Designing a minibinder against a GIY-YIG domain-containing protein

The target is a GIY-YIG domain-containing protein from Micrococcales, or possibly one domain of it.

Target sequence: MMSARPRVISVRHGGIRPAGSWLYVWIDTADGSIAYVGATGFDPELRAYLHLTSQNPDHGRVRATVPDYEKRDFDVLSFELAEDVPRDQAKKLLIARLGEERHIETEDVGIEAVRSVIDPIVDAVEGYIGALRSVRPCPVAGNR

Starting binder sequence: SLYDEEEREREVQAEMLEFVKVAAFDPELFERFAAKIENPVQREELIRMYNRYRAFLKRYLPQ

The two are predicted to dock like this:
């Protein structure tokens, strides 16, 4: 599914400051659980590397907060956002939609625009997890 | 909106600087990851930051 999406090149104060904007989801390949959800304006692959290697907990958050991350395998799904999508609000909504915190409210202004961006991302993440689980069923007894 | 753009830029700069610090003592690793950046302006800025940071290290830190 692809539409022709223009690349936006920002020119500010007589200079070029190209913007990239992404949300990303770390999915444990063994059981399809979501280990981390984040956002970045930096390169998503380099950001993922930073999550594993930075000893600054503000930047190495997977290293700091995800239990046993060194022993687990992840697929990291990355989703580009348009420049005008507020990244922090989009991240908060994605987290709420993928988890059980359905009561989190955002400001009324812009909610519909952010929701329209997040809905297909939720669908993609849930579809990926479903496909992952159908290929690699959990071997533990008593699963659901 | 203009303040949001400045905060976004500051956030990206902090992430780039942290990557520069992580890769400071492994220039082959830096080169491999920098080559993967699709955005050529961001790639050039990262390389410039890396070179400046390594020059700083040579002036102020022992071998």
């Amino acid at each position: 599914m692809m539409s022709a999406r223009p690349r936006v090149i920002s020119v500010r104060h007589g200079g070029i400051r190209p913007a990239g904007s992404w949300l990303y989801v770390w999915i444990d390949t063994a059981d399809g659980s979501i280990a981390y959800v984040g956002a970045t304006g930096f390169d998503p692959e380099l950001r993922a590397y930073l999550h594993l290697t930075s000893q600054n907990p503000d930047h190495g958050r997977v290293r700091a907060t995800v239990p046993d991350y060194e022993k687990r395998d992840f697929d990291v799904l990355s989703f580009e956002l348009a420049e005008d999508v507020p990244r922090d609000q989009a991240k908060k909504l994605l987290i709420a939609r993928l988890g059980e915190e359905r009561h989190i409210e955002t400001e009324d202004v812009g909610i519909e625009a952010v929701r329209s961006v997040i809905d297909p991302i939720v669908d993609a993440v849930e579809g990926y997890i479903g496909a992952l689980r159908s290929v690699r069923p959990c071997p533990v007894a008593g699963n659901r | 909106s203009l303040y949001d753009e400045e905060e976004r830029e500051r956030e990206v700069q902090a992430e780039m600087l942290e990557f520069v610090k992580v890769a400071a003592f492994d220039p082959e690793l830096f080169e491999r990851f920098a080559a993967k950046i699709e955005n050529p302006v961001q790639r050039e800025e990262l390389i410039r930051m890396y070179n400046r940071y390594r020059a700083f290290l040579k002036r102020y830190l022992p071998q």

Every structure and binding effect we discuss is computed, and none has been measured.

We begin with two substitutions in the binder, Asn39 to Trp and Leu46 to Phe. Should they be adopted, the target is predicted to be held more weakly. The binder's Asn39, in a loop, only grazes target Arg7, while its Leu46, in the third helix, rests on target Phe42. With both enlarged, the binder cannot be placed reliably, and we cannot say which change is responsible. The starting design remains our reference, the best so far.

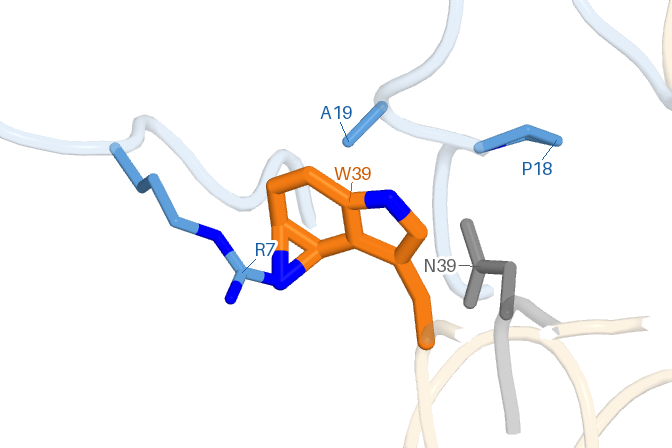
Binder Asn39 to Trp, with the old side chain in gray, the new one in orange, and target Arg7, Pro18 and Ala19 in blue. The close-ups each come from a single predicted structure, whose polar contacts are dashed; only those that persist from model to model count as bonds in the text.

Round two changes Ile37 to Val and Glu38 to Arg, both in that loop. This variant is expected to leave the binder better able to bind the target. Valine keeps the isoleucine's contacts with target Asp43 and Leu46, and residue 38 brushes Asp43 before and after. A positive charge may suit that acidic neighbor better than a negative one, though neither substitution is tested alone. Both go into the new reference.

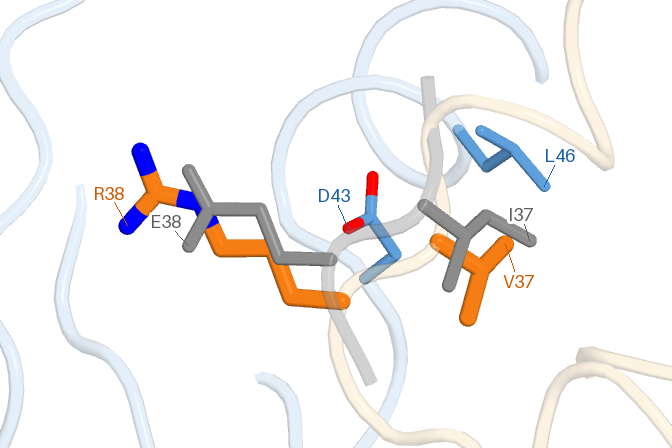
Binder Ile37 to Val and Glu38 to Arg, beside target Asp43 and Leu46.

Next comes Phe19 to Leu, in the binder's first helix. All told, this variant is predicted to bind the target more weakly. The phenylalanine lies against target Phe42, Leu46, Tyr49 and Leu50, and leucine reaches all but Tyr49. The binder's Leu29 also loses that tyrosine, while other contacts come and go. Being hydrophobic is apparently not enough here, and the ring's reach may matter. We keep Phe19.

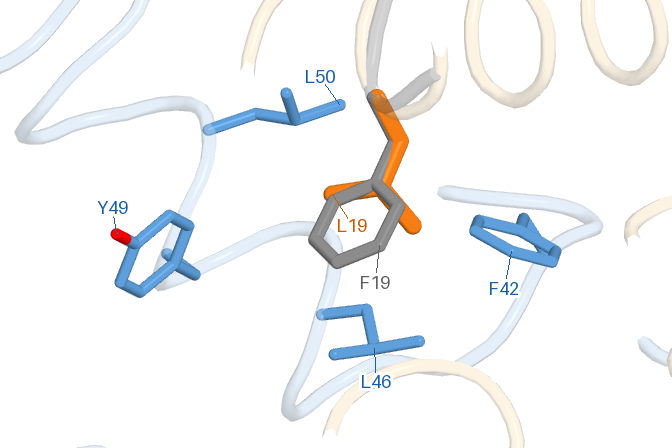
Binder Phe19 to Leu, among target Phe42, Leu46, Tyr49 and Leu50.

Round four pairs Phe33 to Tyr, in the second helix, with Asn39 to Phe. Should these be adopted, we expect the target to be held far more weakly. In the reference, binder Phe33 meets target Leu46 and Tyr49, and binder Asn39 touches target Pro18. The variant has no dependable bound structure. A buried hydroxyl or a bulky ring in the loop could be the trouble, and we take neither forward.

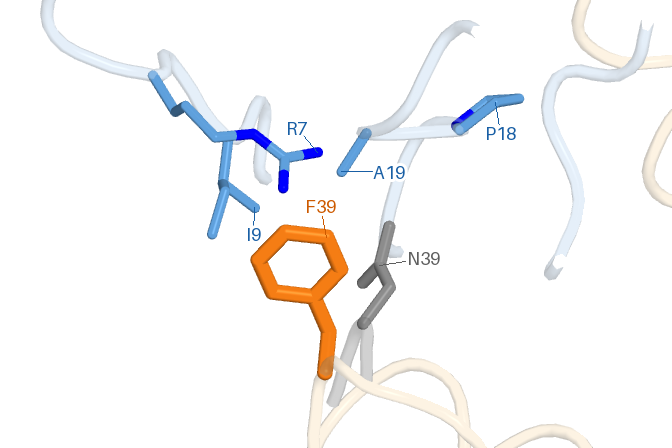
Binder Asn39 to Phe, near target Arg7, Ile9, Pro18 and Ala19.

Back in the first helix, round five changes Val12 to Thr. This is predicted to leave the binder better able to bind the target. Valine sits against target Gly41; threonine stays there and also meets target Phe42, while binder Arg8 gains contact with target Arg87. Threonine is about the size of valine, so it may offer a similar fit with a polarity better suited to the backbone at a glycine, although no new hydrogen bond appears. Thr12 joins the reference.

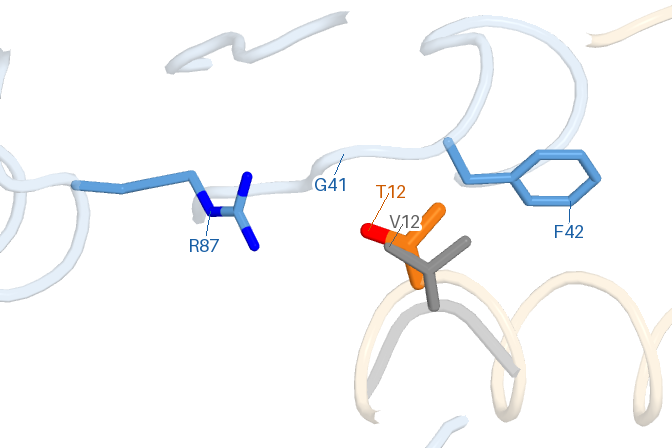
Binder Val12 to Thr, with target Gly41, Phe42 and Arg87.

Round six takes the loop's Val37 to Tyr. All told, the computed binding is far weaker. Valine nestles against target Asp43 and Leu46, whereas the tyrosine variant finds no convincing position on the target. A plausible reading is that this spot has room for a compact aliphatic group but not a large ring. Val37 stays.

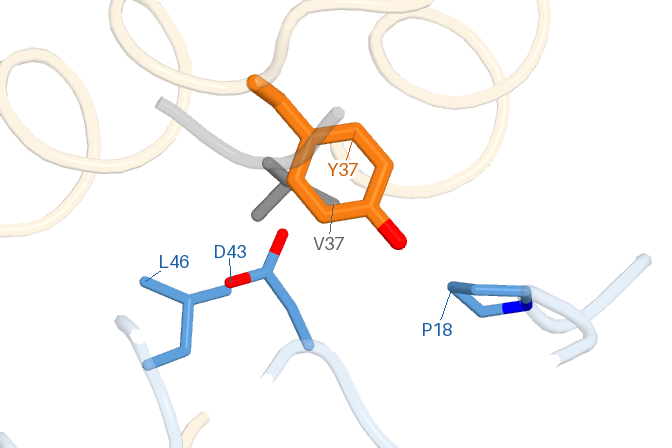
Binder Val37 to Tyr, beside target Pro18, Asp43 and Leu46.

Now consider Glu18 to Asn, in the first helix. Should it be adopted, the target is predicted to be held much more weakly. The glutamate lies along target Leu50, Ser54 and His59 and forms a hydrogen bond with the serine. Asparagine is shorter, uncharged and less favorable in a helix. Any of these could matter, but the variant's placement is too uncertain to tell us which. The reference is unchanged.

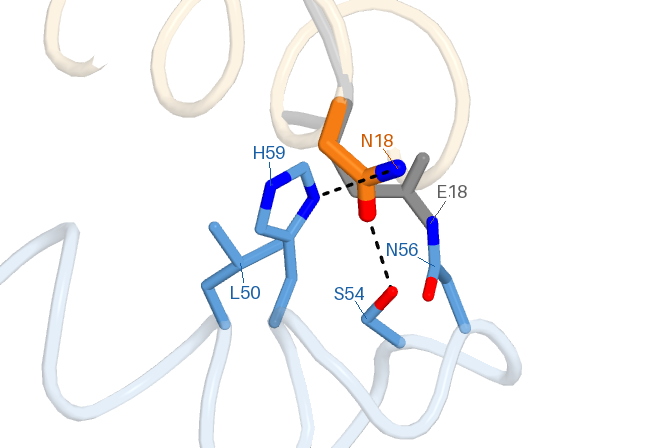
Binder Glu18 to Asn, with target Leu50, Ser54, Asn56 and His59.

Round eight, in the same helix, is Met16 to Asn. This variant is expected to leave the binder far less able to bind the target. Methionine is among the binder side chains gathered around target Phe42, and with asparagine no reliable complex emerges. A short polar amide is probably a poor replacement for a long nonpolar chain covering an aromatic ring. We keep Met16.

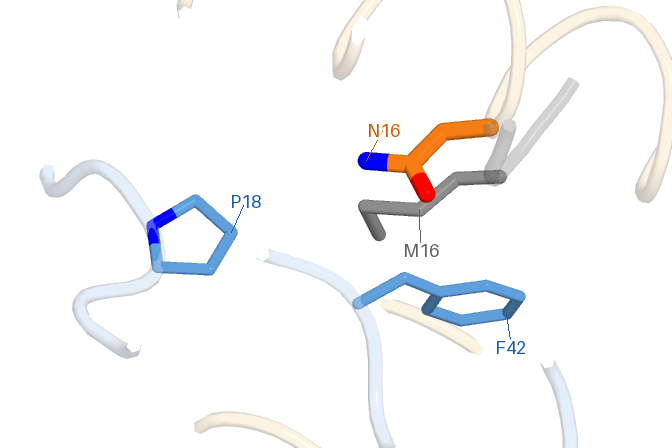
Binder Met16 to Asn, overlaid on the reference pose near target Pro18 and Phe42.

Round nine combines Phe19 to Ile with Phe33 to Trp. All told, this variant is predicted to bind far more weakly. Both binder phenylalanines press on target Leu46 and Tyr49, with Phe19 also reaching target Phe42 and Leu50. We have no trustworthy view of their replacements. Removing one ring and enlarging the other may spoil the fit to this shared patch, but the effects cannot be separated. Both substitutions are dropped.

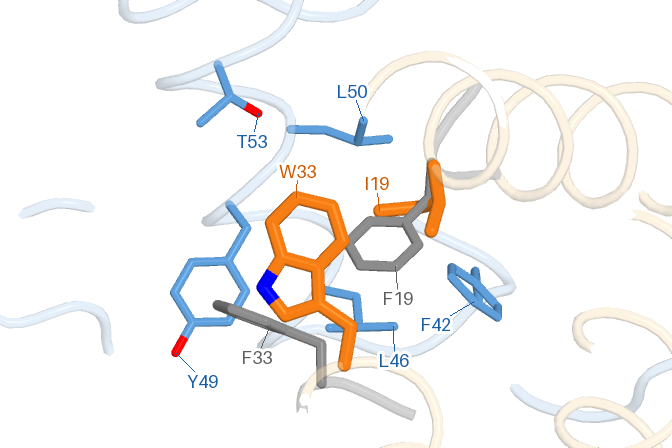
Binder Phe19 to Ile and Phe33 to Trp, with target Phe42, Leu46, Tyr49, Leu50 and Thr53.

In round ten we have Glu18 to Pro. Should it be adopted, the expected hold on the target will be far weaker. Proline cannot reproduce the glutamate's hydrogen bond to target Ser54, and is unlikely to span target Leu50 and His59. It also tends to disrupt helices, which may help explain why the modelled binder has no well-defined position. Glu18 stays.

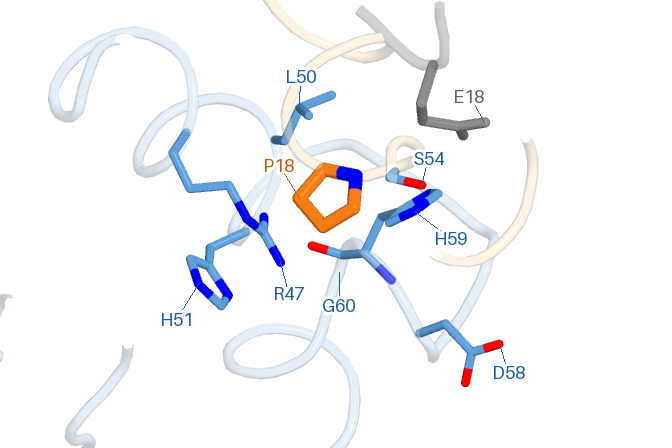
Binder Glu18 to Pro, overlaid on the reference pose near target Arg47, Leu50, Ser54 and His59.

Round eleven changes Val37 to Asn. This is predicted to leave the binder much less able to bind the target. Where valine fits against target Asp43 and Leu46, asparagine only skims those residues and Phe42. A new hydrogen bond from binder Glu5 to target Ser10 evidently does not compensate. Together with the tyrosine result, this suggests that position 37 needs to be both compact and nonpolar, and we retain valine.

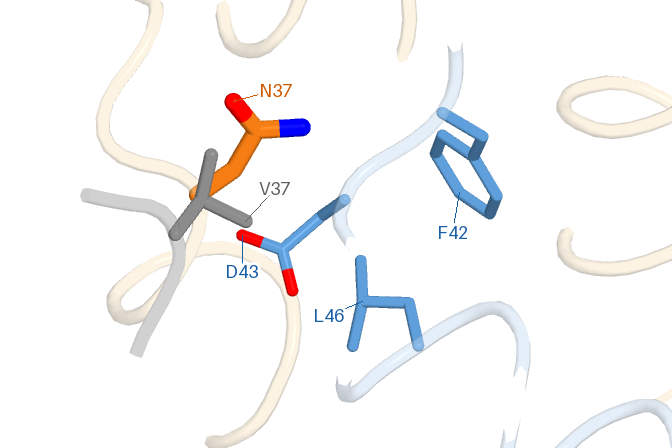
Binder Val37 to Asn, beside target Phe42, Asp43 and Leu46.

Round twelve brings Glu18 to Leu together with Phe33 to Lys. All told, the variant is computed to bind the target far more weakly. In the reference, binder Glu18 bonds to target Ser54 and binder Phe33 covers target Leu46 and Tyr49; the variant's contacts cannot be read with confidence. Losing the glutamate is a reasonable suspect, given the earlier rounds, but this pair does not isolate it. The reference stands.

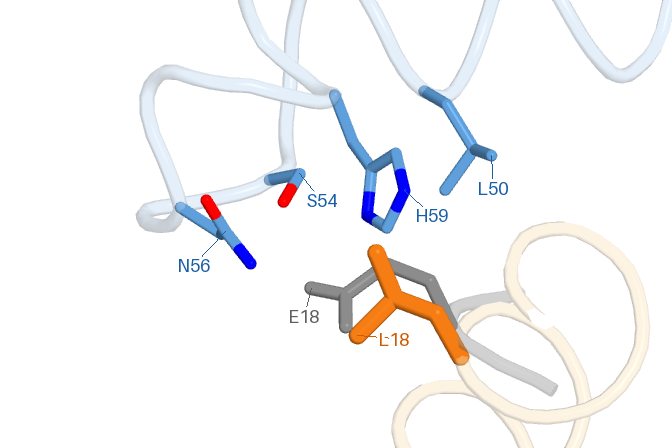
Binder Glu18 to Leu, overlaid on the reference pose near target Leu50, Ser54, Asn56 and His59.

Round thirteen pairs Arg8 to Phe, in the first helix, with Phe33 to Lys. Should both be adopted, the target is predicted to be held about equally tightly. Binder Arg8 lies against target Arg87, positive beside positive. Phenylalanine removes that pairing of charges and touches target Ser21, Thr40, Gly41 and Arg87. Binder Lys33 still meets target Leu46 and Tyr49, presumably through its hydrocarbon stem, while binder Lys36 loses its packing against target Glu45. The substitutions might each be neutral, or they might cancel. Lysine at 33 is tolerable in this company, but the reference stays as it is.

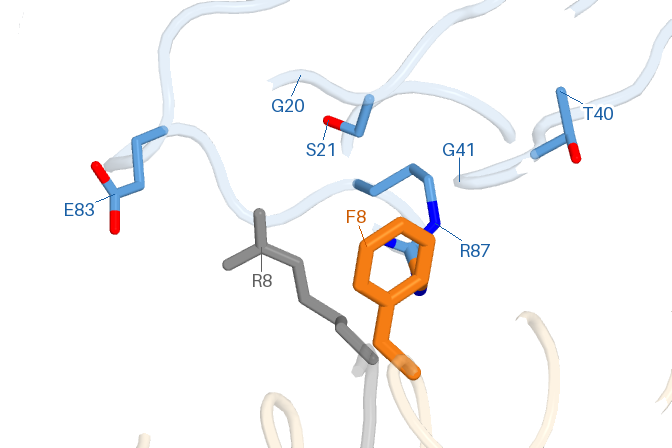
Binder Arg8 to Phe, with target Ser21, Thr40, Gly41, Glu83 and Arg87.

Next, in the loop, is Asn39 to Asp. This variant is expected to leave the binder about as able to bind the target as before. In the current reference, the asparagine forms a hydrogen bond with the backbone of target Ala19, whereas aspartate merely brushes target Pro18. That bond seems to contribute little, which fits the way this residue's partners shift from model to model. We keep Asn39.

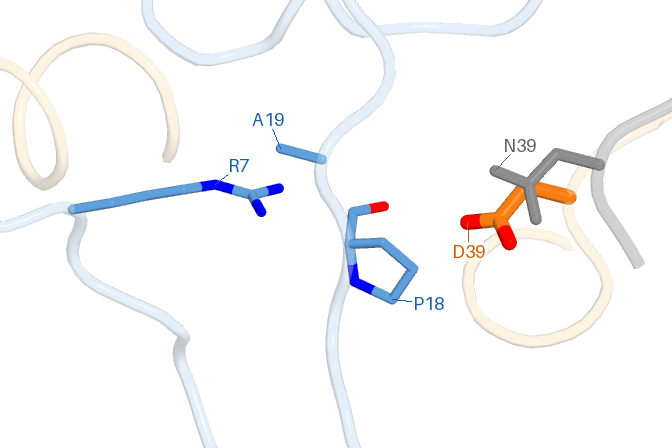
Binder Asn39 to Asp, near target Arg7, Pro18 and Ala19.

Round fifteen changes Val37 to Asn and Arg38 to Lys. All told, predicted binding is far weaker. Asparagine again gives up the valine's close fit to target Asp43 and Leu46. In this reference, the backbone of binder Arg38 forms a hydrogen bond with target Asp43, while lysine makes only glancing contact with that residue and target Arg7. Since Val37 to Asn is very costly alone, we learn little about the lysine. Neither is kept.

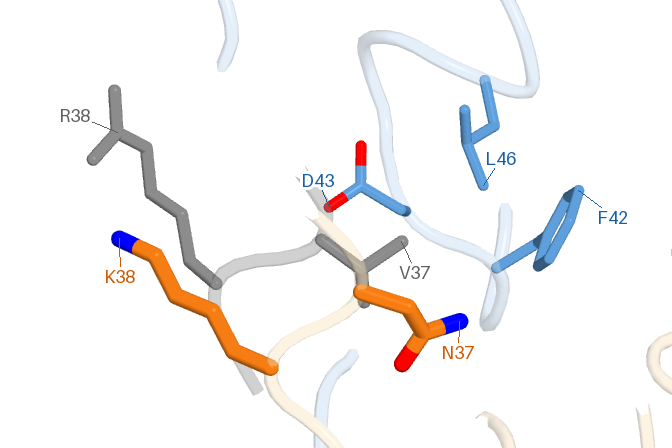
Binder Val37 to Asn and Arg38 to Lys, beside target Phe42, Asp43 and Leu46.

Round sixteen takes Phe33 to Met. Should it be adopted, the target is expected to be held more tightly. Methionine touches the same target residues as phenylalanine, Leu46 and Tyr49, so the contacts alone do not explain the gain. Perhaps a flexible nonpolar chain settles against them more easily than a rigid ring. Met33 enters the reference.

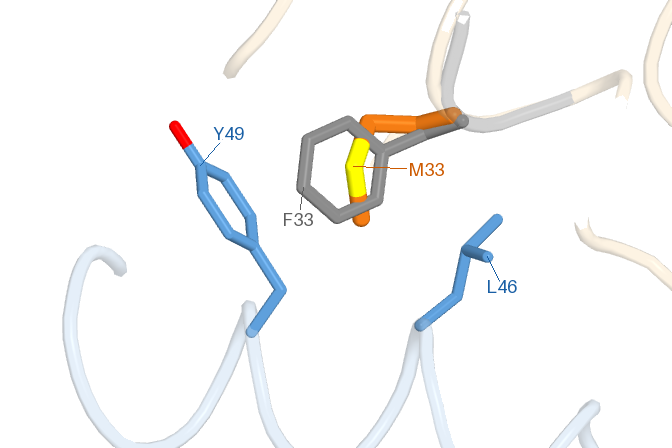
Binder Phe33 to Met, against target Leu46 and Tyr49.

Round seventeen is Glu15 to Arg, in the first helix. This is predicted to leave the binder far less able to bind the target. The glutamate makes a salt bridge with target Arg47, forms a hydrogen bond with target Thr40 and rests against target Phe42. With arginine, no credible bound arrangement appears. Reversing the charge probably turns the attraction to Arg47 into repulsion. Glu15 stays.

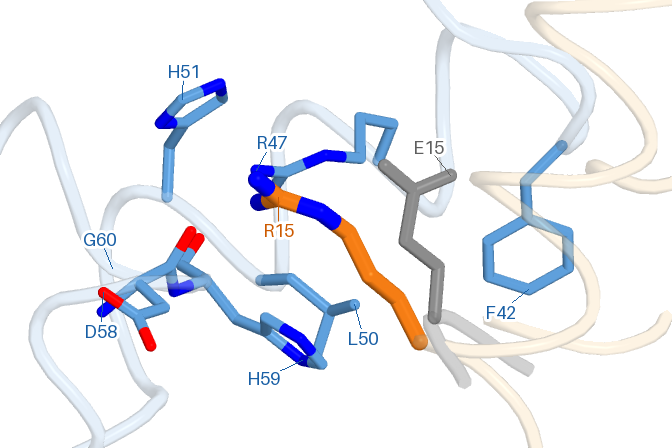
Binder Glu15 to Arg, overlaid on the reference pose near target Phe42, Arg47, Leu50 and His59.

Round eighteen combines Glu18 to Tyr with the binder's Leu46 to Val. All told, this variant is predicted to bind much more weakly. A bulky ring replaces the glutamate that meets target Leu50, Ser54 and His59, and a shorter chain replaces the leucine on target Phe42. Either could hurt, and the modelled complex is too uncertain to divide the blame. We adopt neither.

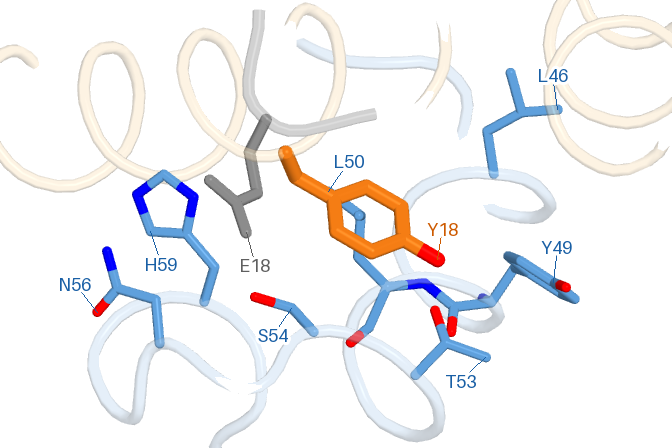
Binder Glu18 to Tyr, overlaid on the reference pose near target Tyr49, Leu50, Ser54 and His59.

The best design overall is therefore the reference from round sixteen, carrying Val12 to Thr, Phe33 to Met, Ile37 to Val and Glu38 to Arg. It is predicted to bind far better than the starting design, and its interface is modelled with confidence.

Final binder sequence: SLYDEEERERETQAEMLEFVKVAAFDPELFERMAAKVRNPVQREELIRMYNRYRAFLKRYLPQ

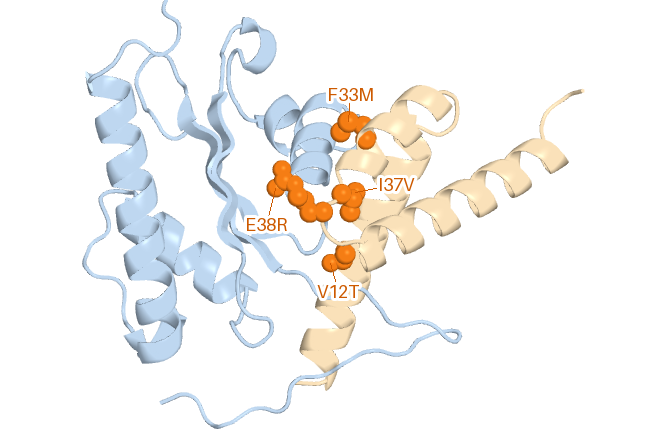
The whole final complex, with the target in pale blue, the binder in pale orange and the side chains that differ from the start as orange spheres.

So what does this target want from a binder? The predictions favor well-fitted nonpolar cover for its Phe42, Leu46 and Tyr49. On the binder, that means an aromatic ring at 19, flexible methionines at 16 and 33, and a compact aliphatic residue at 37, with a small threonine at 12 beside target Gly41. The binder's Leu29 and Leu46 add to this cover, though neither is tested alone.

Around that patch, the predictions favor glutamate at binder position 15, facing target Arg47 and Thr40, and at 18, facing target Ser54. Arginine at 38, near target Asp43, is favored as part of a pair with Val37. The final model also shows binder Glu9 and Lys36 forming salt bridges with target Arg17 and Glu45, respectively, and binder Gln42 bonding to the target's backbone, but no round tests their value.

As for what to avoid in the binder, the predictions argue against reversing the charge at 15, replacing Glu18, giving up the ring at 19, putting a short polar residue at 16 or 37, and crowding 37 with a large one. Bigger rings at 33 and aromatics at 39 also look unpromising, although that evidence comes only from paired substitutions.